# Fitting an antibody to a bacterial nucleotidyltransferase domain

A tyrosine sits on a loop of our target, just ahead of a helix that begins with two prolines. Nearby lie a strand and another helix, both bearing acidic side chains. The target is a bacterial polymerase beta nucleotidyltransferase domain-containing protein, and the binder is an antibody Fv.

Target sequence: MQIIADTLRPYAKKITTIGLFGSRATGTYRENSDIDLVLYGTLDENDVDHLHTLFEESSLPVKVDVMAYHLIDYPPLKAHVTAVMRPLFSKGNDFDPL

Starting binder: VH: EVQLVESGGGLVQPGGSLRLSCAASGFTSSDISIHWVRQAPGKGLEWVAYIGGGGAFIYYADSVKGRFTISADTSKNTAYLQMNSLRAEDTAVYYCAREPDLETLTLSSYGGFFYWGQGTLVTVSS VL: DIQMTQSPSSLSASVGDRVTITCRASQSIFYALAWYQQKPGKAPKLLIYSAGYLQSGVPSRFSGSRSGTDFTLTISSLQPEDFATYYCQQGRSVPFTFGQGTKVEIK

Backbone model:
């Protein structure tokens, strides 16, 4: 959690909500499962690409997939994310835990 | 075990109609979520249509819009492709294909066709 | 629509060769790129999803990589069962689109 918050901090002004998606949000995950993050806000495609690099360079022992919600171009995925997403952090204090 | 089985292919004249079926079994979700992908003889793969979300999401390739209609019958776990006003360029093997179930769908696995049927041949010829 | 440009269209190789196939997207698809293998008379089989994730049951000699909108499928040491046609496919947005295919033939 802290590594995720620290990695995202350079983009704090462009992120309104940080959500968990995928098996970790639905409770079907294994301990070595990937972390799927969906980011609400104003991130552009270059920002998302940079975040992929930052997570790969981080000390997290699992893979982190990251996507900006407004950049999702596939409505079935967008609807599914909306239905299952779990907020991880509040925006108010630079990604305080919820 | 997961299985997709197409049926309904055959020979039809230009301007004719044909209905393809894709029967799904072994999936954990009761919702039908099916793509159709076709391959003309000696050619590559072309995405054709999608139905999912209980029918809330329906999409077509521009090459078939207005001529093809995708539908599903959840009581039979079957999707259908109604093909009208058929043309010679519609001649192909038609596959049904599917992404992972929603419970296992991730940001990395969506848009990938993890499951394919065996295909059914449609020939449009005078 | 997003066009996928695949190269080469065909290649001849010997068992044991390293084979590289490339695919370029006409616009950003991030990592939403799949690779398929197809043998004559059979349905396509998924090899790689999300540019670099190996599908269950696929041999480790297959790998995928991304550099921007350029994607590569590599077979590190070609085996007799690898003679087939390979397709890339973008899965970011409908219409999902495929590359033109690469036929890998025995030399």
């Amino acid at each position: 959690m802290q590594i995720i918050a620290d990695t995202l901090r350079p983009y704090a002004k462009k992120i309104t909500t940080i959500g968990l998606f995928g098996s970790r949000a639905t409770g079907t995950y294994r301990e070595n499962s990937d972390i799927d993050l969906v980011l609400y806000g104003t991130l552009d495609e270059n920002d998302v690409d940079h975040l992929h690099t930052l997570f790969e360079e981080s000390s997290l022992p699992v893979k982190v997939d990251v996507m900006a919600y407004h950049l999702i171009d596939y409505p079935p995925l967008k609807a599914h994310v909306t239905a299952v997403m779990r907020p991880l952090f509040s925006k108010g204090n630079d990604f305080d835990p919820l | 075990e997961v299985q997709l089985v197409e049926s309904g292919g055959g020979l039809v004249q230009p301007g004719g109609s044909l209905r393809l079926s894709c029967a799904a079994s072994g999936f954990t979700s009761s919702d039908i979520s099916i793509h159709w992908v076709r391959q003309a003889p000696g050619k590559g793969l072309e995405w054709v249509a999608y139905i999912g979300g209980g029918g809330a999401f329906i999409y077509y390739a521009d090459s078939v819009k207005g001529r093809f209609t995708i539908s599903a019958d959840t009581s039979k776990n079957t999707a259908y492709l109604q093909m009208n006003s058929l043309r010679a360029e519609d001649t192909a093997v038609y596959y049904c294909a599917r992404e992972p179930d929603l419970e296992t769908l991730t940001l990395s696995s969506y848009g990938g066709f993890f499951y394919w049927g065996q295909g059914t041949l449609v020939t449009v010829s005078s | 629509d997003i066009q996928m440009t695949q190269s080469p269209s065909s290649l001849s190789a010997s068992v044991g060769d390293r084979v590289t196939i490339t695919c370029r997207a006409s616009q950003s698809i991030f990592y939403a790129l799949a690779w398929y293998q197809q043998k004559p008379g059979k349905a396509p089989k998924l090899l790689i999803y999300s540019a670099g994730y190996l599908q269950s049951g696929v041999p480790s000699r297959f790998s995928g990589s991304r550099s921007g909108t350029d994607f590569t499928l590599t077979i590190s040491s070609l085996q007799p069962e690898d003679f087939a046609t390979y397709y890339c496919q973008q899965g970011r947005s409908v219409p999902f689109t495929f590359g033109q295919g690469t036929k890998v033939e025995i030399k």

All structures and outcomes here are computed, and none has been checked by experiment. Heavy-chain residues carry H:, light-chain residues L:, and target residues no prefix. Numbering is sequential along each chain, without an antibody scheme.

At the start, CDR-H3 and CDR-L3 surround that tyrosine, Y74, while CDR-H2 rests on P75 and P76. H:L107 lies across F21, D36 and the stretch from D65 to M67, and CDR-L1 meets the helix carrying E45, D49 and H52. Each trial modifies the current lead, initially this design.

## H:S108K

Would ordering H:S108K give us a better binder? No, the prediction is an equivalent one, so the lead stands. This CDR-H3 serine hydrogen-bonds to D65, whereas lysine forms salt bridges with both D34 and D65. The charges match, but neighboring H:L107 loses its packing on D65, and such losses may cancel the gain.

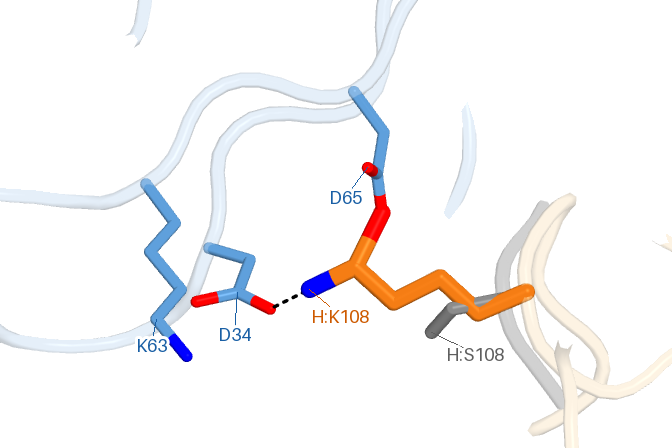
H:S108K near D34, K63 and D65, with the old side chain gray, the new one orange and target residues blue. Dashes in these pictures mark polar contacts in a single prediction; a bond that most other predictions lack is treated as absent in the text.

## L:F30L and L:Y53R

Which way do L:F30L and L:Y53R shift affinity? Upward, by prediction, and the pair becomes the current lead. In CDR-L1, leucine keeps phenylalanine's packing on E45 and M67 but gives up V48 and D49. In CDR-L2, arginine turns tyrosine's hydrogen bonds to D34 and D65 into salt bridges, though it lies near the positive K63. Charge pairing may help, but neither replacement is tested alone.

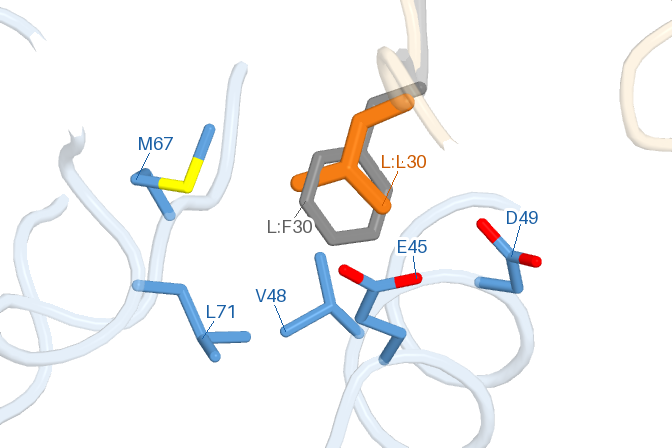
L:F30L beside E45, V48, D49 and M67.

## H:Y59Q, H:Y110F, L:R92N and L:F96I

How do H:Y59Q, H:Y110F, L:R92N and L:F96I alter the interaction? It is diminished in the model, and we keep the lead. In CDR-L3, L:N92 loses arginine's salt bridge to E45 and hydrogen bond to the L71 backbone, while L:I96 no longer reaches Y74. H:Q59 gives up a faint touch on the prolines. H:F110 still packs on Y74 and L77, so the CDR-L3 losses look the likelier cause.

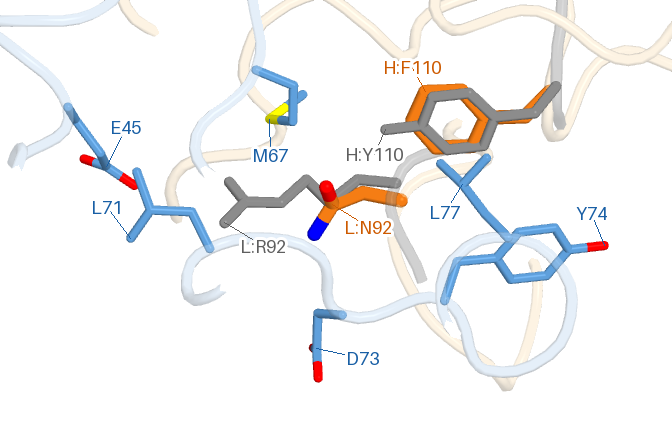
H:Y110F and L:R92N among E45, L71, D73, Y74 and L77.

## H:T104K and L:Y31N

Would H:T104K with L:Y31N make a better binder? No, predicted binding is about the same, and neither is kept. Position H:104 in CDR-H3 has no stable contact as threonine or lysine. In CDR-L1, the smaller asparagine only grazes H52, where tyrosine packs, suggesting that this packing contributes little in the current lead.

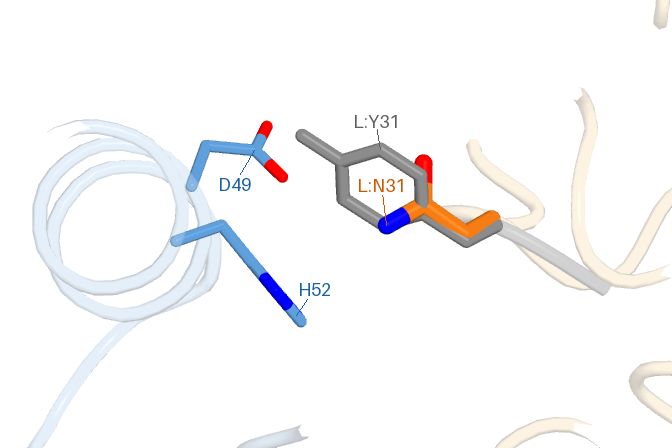
L:Y31N near D49 and H52.

## H:S108N and H:Y110R

In which direction do H:S108N and H:Y110R move affinity? Sharply downward, the model predicts, so both are dropped. H:N108 touches D65 without serine's hydrogen bond. H:R110 still lies against Y74 and L77, but brings a charge to largely nonpolar partners. H:L107 also loses its hold on D36 and D65, hinting at a wider disturbance of CDR-H3.

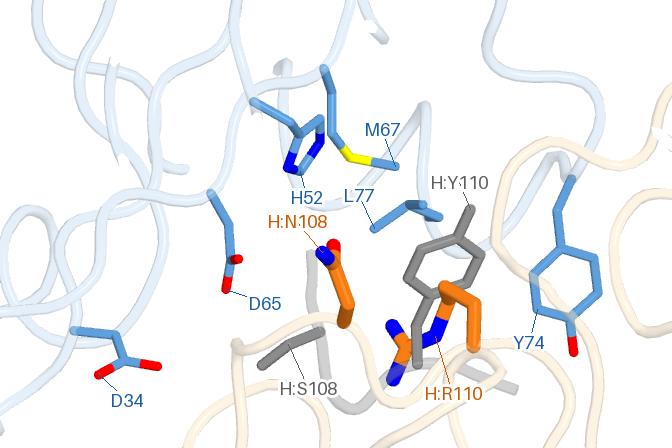
H:Y110R and H:S108N with D34, D65, Y74 and L77.

## H:Y110K

What does H:Y110K alone do to the interaction? The modelled interaction weakens, and the lead is retained. Lysine keeps tyrosine's contact with L77 but loses Y74, and H:L107 again lets go of D36. A flexible, charged chain probably supports this loop less well than the tyrosine ring does.

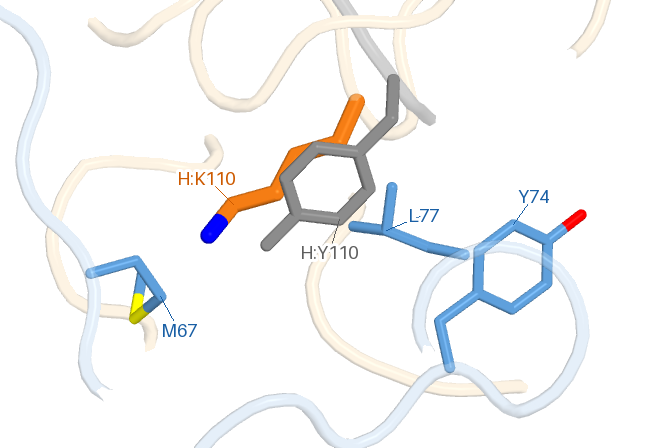
H:Y110K beside M67, Y74 and L77.

## H:F57E, H:E99A, H:Y110L and L:R92D

Would ordering H:F57E, H:E99A, H:Y110L and L:R92D together get us a better binder? No, a far worse one is predicted, and we discard it. The model cannot place this antibody reliably, so we can reason only from the old contacts. The replacements remove the ring covering P75, P76 and A79, the glutamate hydrogen-bonded to Y74, and the ring against Y74 and L77. They also put an acid where arginine pairs with E45, which could cause repulsion.

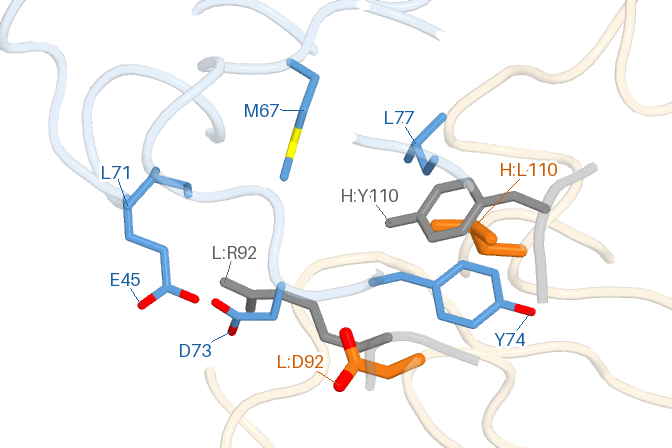
H:Y110L and L:R92D with E45, L71, Y74 and L77.

## H:Y50Q, H:S108I, L:R53S and L:R92L

Where does affinity go with H:Y50Q, H:S108I, L:R53S and L:R92L? Steeply down in the prediction, leaving the lead in place. No trustworthy binding arrangement emerges. In the lead, H:Y50 packs on P76, H:S108 hydrogen-bonds to D65, and the arginines pair with D34, D65 and E45. Stripping so many partners from the target's acids is plausibly costly, though no single replacement can be blamed.

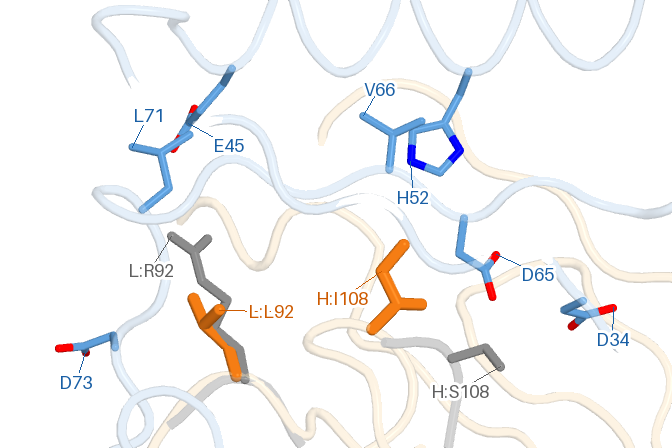
L:R92L and H:S108I with D34, E45, D65 and L71.

## H:L105F

How does H:L105F change the interaction? It leaves the predicted interaction essentially unaltered and is not adopted. This CDR-H3 leucine brushes F21, G22, L77 and H80, while phenylalanine settles on L77. Exchanging loose contacts for a firmer one appears to be an even trade.

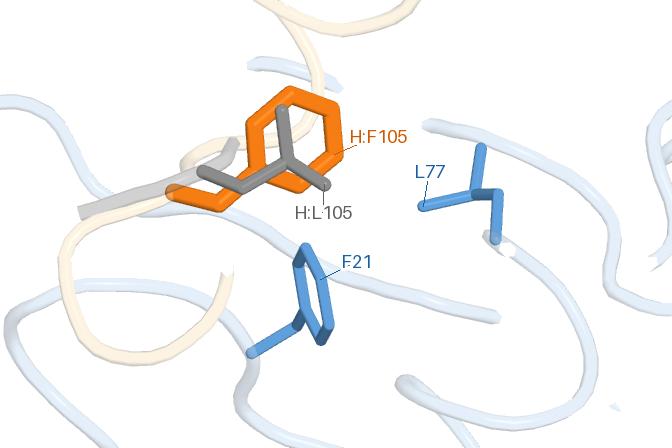
H:L105F near F21 and L77.

## H:Y50H and H:F57K

Would H:Y50H and H:F57K give a better binder? No, a worse one by prediction, so the lead holds. In CDR-H2, histidine only skims Y74 and P76, where tyrosine packs on P76. Lysine loses phenylalanine's contacts with P75, P76 and A79 altogether. Proline rings pack well against broad aromatic faces, which may explain the decline.

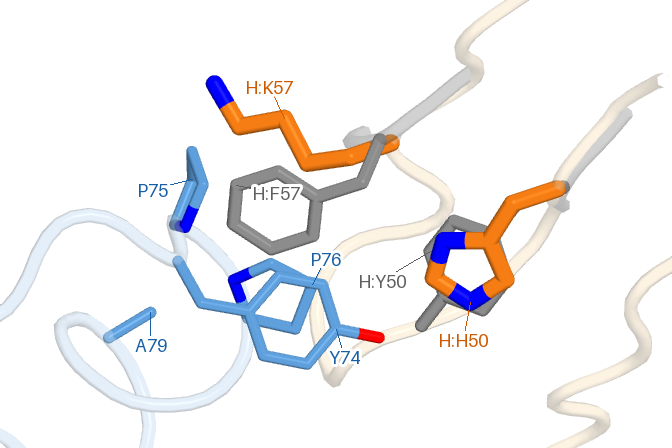
H:F57K and H:Y50H facing Y74, P75, P76 and A79.

## H:E99Q, H:L105R, H:T106S and L:L30F

Which way do H:E99Q, H:L105R, H:T106S and L:L30F push affinity? Downward; computed affinity likely drops, and none is kept. H:Q99 still packs on Y74 but lacks glutamate's hydrogen bond. H:R105 only brushes F21 and G22, and H:S106 loosens threonine's contact with D36. The restored L:F30 touches V48 instead of E45 and M67. The cost could lie with any of these.

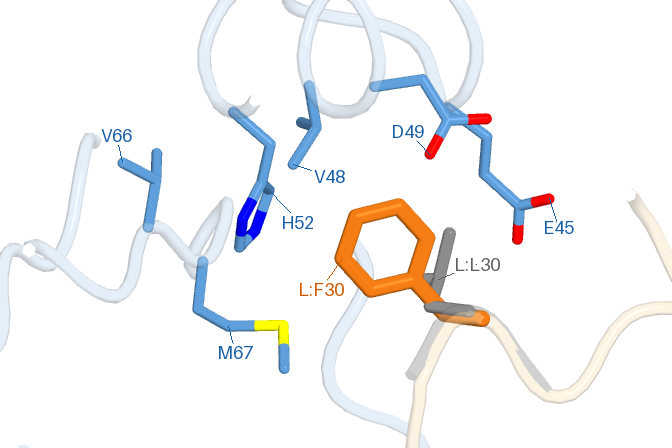
L:L30F near E45, V48 and M67.

## L:S28N and L:L30P

What happens to the interaction with L:S28N and L:L30P? It is greatly diminished in the model, and the pair is rejected. L:N28 preserves serine's hydrogen bond to E45, but L:P30 loses leucine's packing on E45 and M67. Across the interface, H:L102 loses its backbone hydrogen bond to H80, and H:E99 its packing on Y74. Proline's rigid backbone may reshape CDR-L1 and shift the whole antibody.

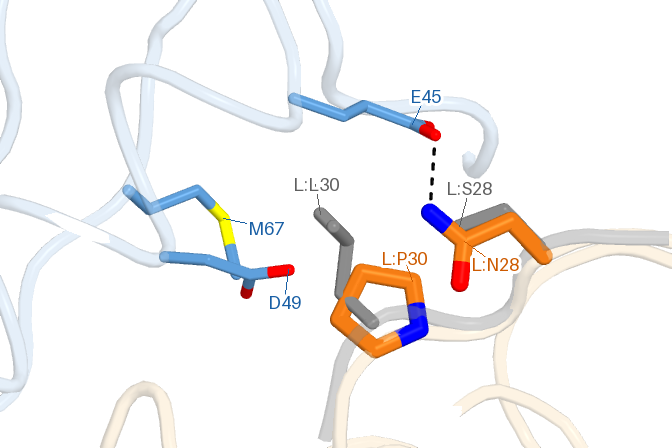
L:L30P and L:S28N beside E45, D49 and M67.

## H:Y110I

Would H:Y110I be a better binder to order? No, it is predicted to be worse, and tyrosine stays. Isoleucine packs on the same Y74 and L77, so the contacts do not explain the drop. Taken with lysine's result, it suggests that this position needs tyrosine's shape or hydroxyl as well as nonpolar surface.

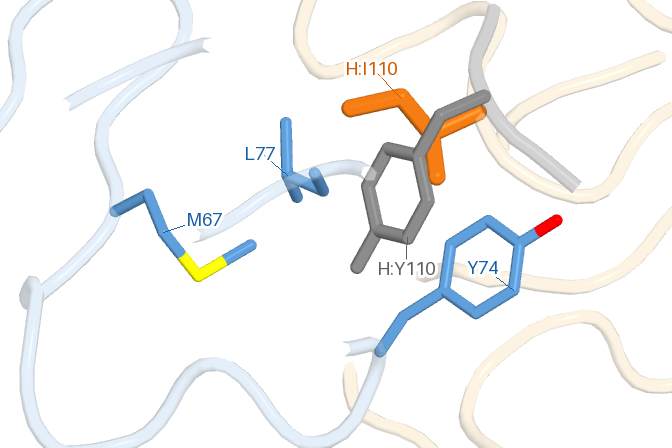
H:Y110I beside M67, Y74 and L77.

## H:F57V, H:Y59K, H:S108N and L:F96L

How does affinity move with H:F57V, H:Y59K, H:S108N and L:F96L? Downward in the prediction, so the lead is unchanged. H:K59 packs on P75, which tyrosine only brushes, H:N108 keeps the hydrogen bond to D65, and L:L96 still meets Y74. H:V57, however, loses P76 and scarcely reaches P75 and A79. The missing phenylalanine ring is the likeliest cause, though it is not isolated.

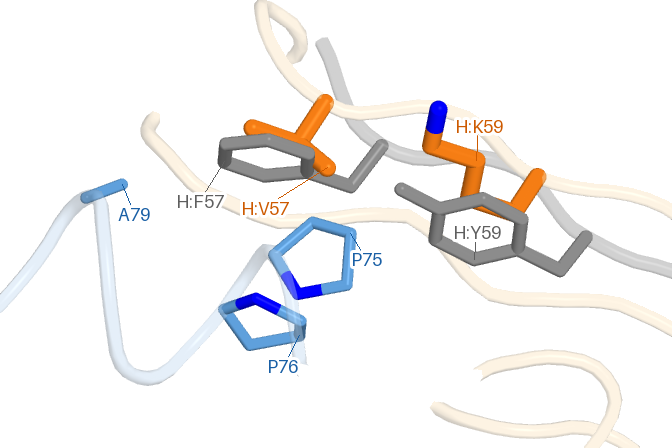
H:F57V and H:Y59K facing P75, P76 and A79.

## L:A51R

How does L:A51R alter the interaction? The predicted interaction is enhanced, and this becomes the current lead. The CDR-L2 alanine has no lasting contact with the target. Arginine packs on H52, forms salt bridges with E56 and D65, and hydrogen-bonds to the V64 backbone, while H:L107 gains V38. A long, positive side chain seems well suited to spanning the acids of helix and strand without displacing an existing contact.

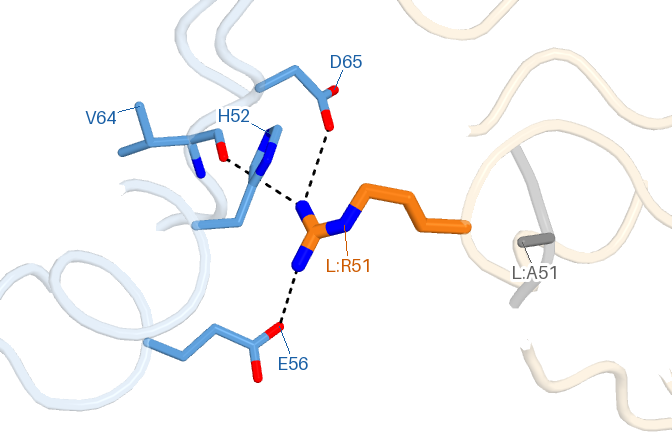
L:A51R among H52, E56, V64 and D65.

## H:I34M, H:A56K, H:T106S and L:R53N

Would ordering H:I34M, H:A56K, H:T106S and L:R53N improve on what we have? Yes, a better binder is predicted, and all four join the lead. Positions H:34 in CDR-H1 and H:56 in CDR-H2 make no stable target contact before or after, and H:106 still only grazes F21 and D36.

L:N53 surrenders arginine's salt bridges to D34 and D65 and hydrogen-bonds to K63. The backbones of L:R51 and H:E103 gain hydrogen bonds to K63 and T26, respectively. With L:R51 already pairing with D65, a second arginine near K63 may be unnecessary, but the credit belongs to the group.

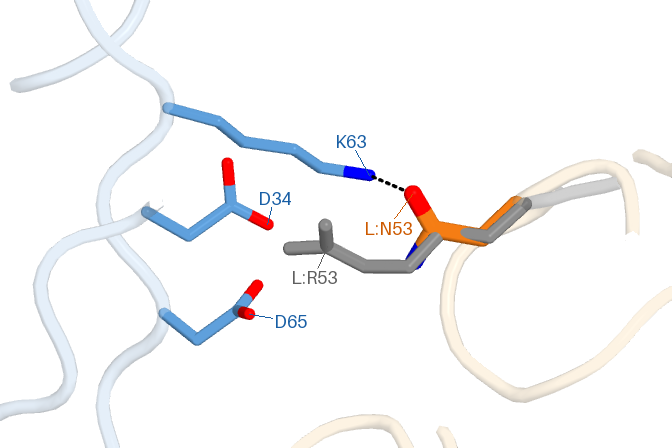
L:R53N near D34, K63 and D65.

## L:Y31D

In which direction does L:Y31D shift affinity? Downward, by prediction, so the tyrosine remains. In the current lead it packs on H52 and M67 and hydrogen-bonds to the V66 backbone. Aspartate loses these contacts and places a negative charge near D49. Since neutral asparagine was tolerated in an earlier lead, repulsion is a plausible cause, although the tyrosine now also has more contacts to lose.

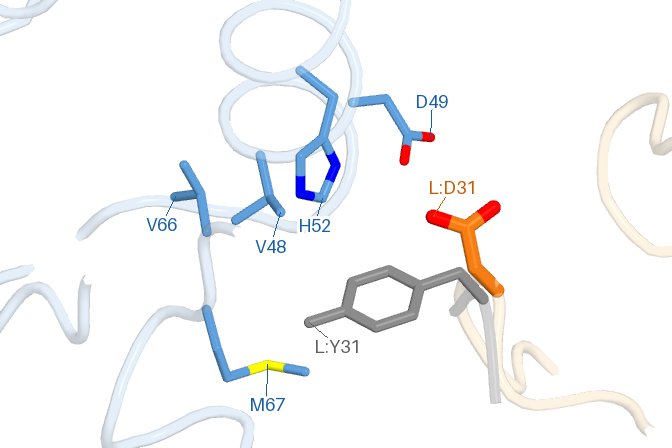
L:Y31D near D49, H52, V66 and M67.

## What this target wants from a binder

The best design carries H:I34M, H:A56K, H:T106S, L:F30L, L:A51R and L:Y53N. Its interface is modelled with confidence, and its predicted binding is far better than the start's.

Final binder: VH: EVQLVESGGGLVQPGGSLRLSCAASGFTSSDISMHWVRQAPGKGLEWVAYIGGGGKFIYYADSVKGRFTISADTSKNTAYLQMNSLRAEDTAVYYCAREPDLETLSLSSYGGFFYWGQGTLVTVSS VL: DIQMTQSPSSLSASVGDRVTITCRASQSILYALAWYQQKPGKAPKLLIYSRGNLQSGVPSRFSGSRSGTDFTLTISSLQPEDFATYYCQQGRSVPFTFGQGTKVEIK

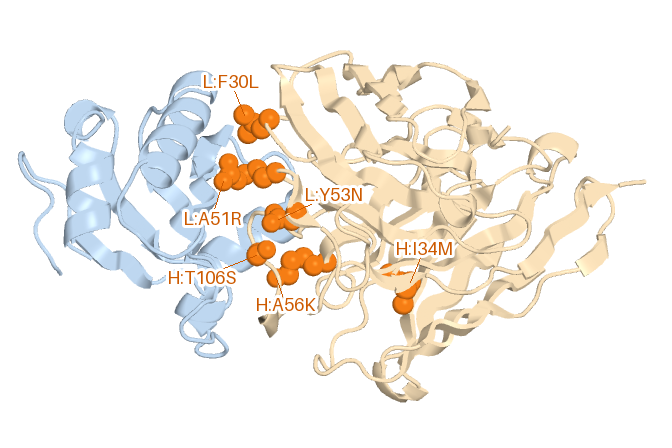
The final complex, with the target pale blue, the binder pale orange and side chains that differ from the start as orange spheres.

Around Y74 and the following helix, the predictions favor aromatic side chains. The firmest case is tyrosine at H:110. Grouped replacements also support keeping H:Y50 and H:F57 on the prolines, and L:F96 and the hydrogen-bonding H:E99 on Y74. H:L107 packs across the strands in the best design, though it is never varied.

On the acidic side, they favor well-placed arginines: L:R51 toward E56 and D65 and, less directly shown, L:R92 toward E45. Leucine at L:30 and tyrosine at L:31 cover M67, while neutral asparagine suits L:53 once L:R51 is present. Extra positive charge is not automatically useful, as H:S108K shows.

The predictions argue against an acid at L:31, lysine or isoleucine at H:110 and, on evidence from combined replacements, proline at L:30 or the loss of the aromatic cover over P75 and P76.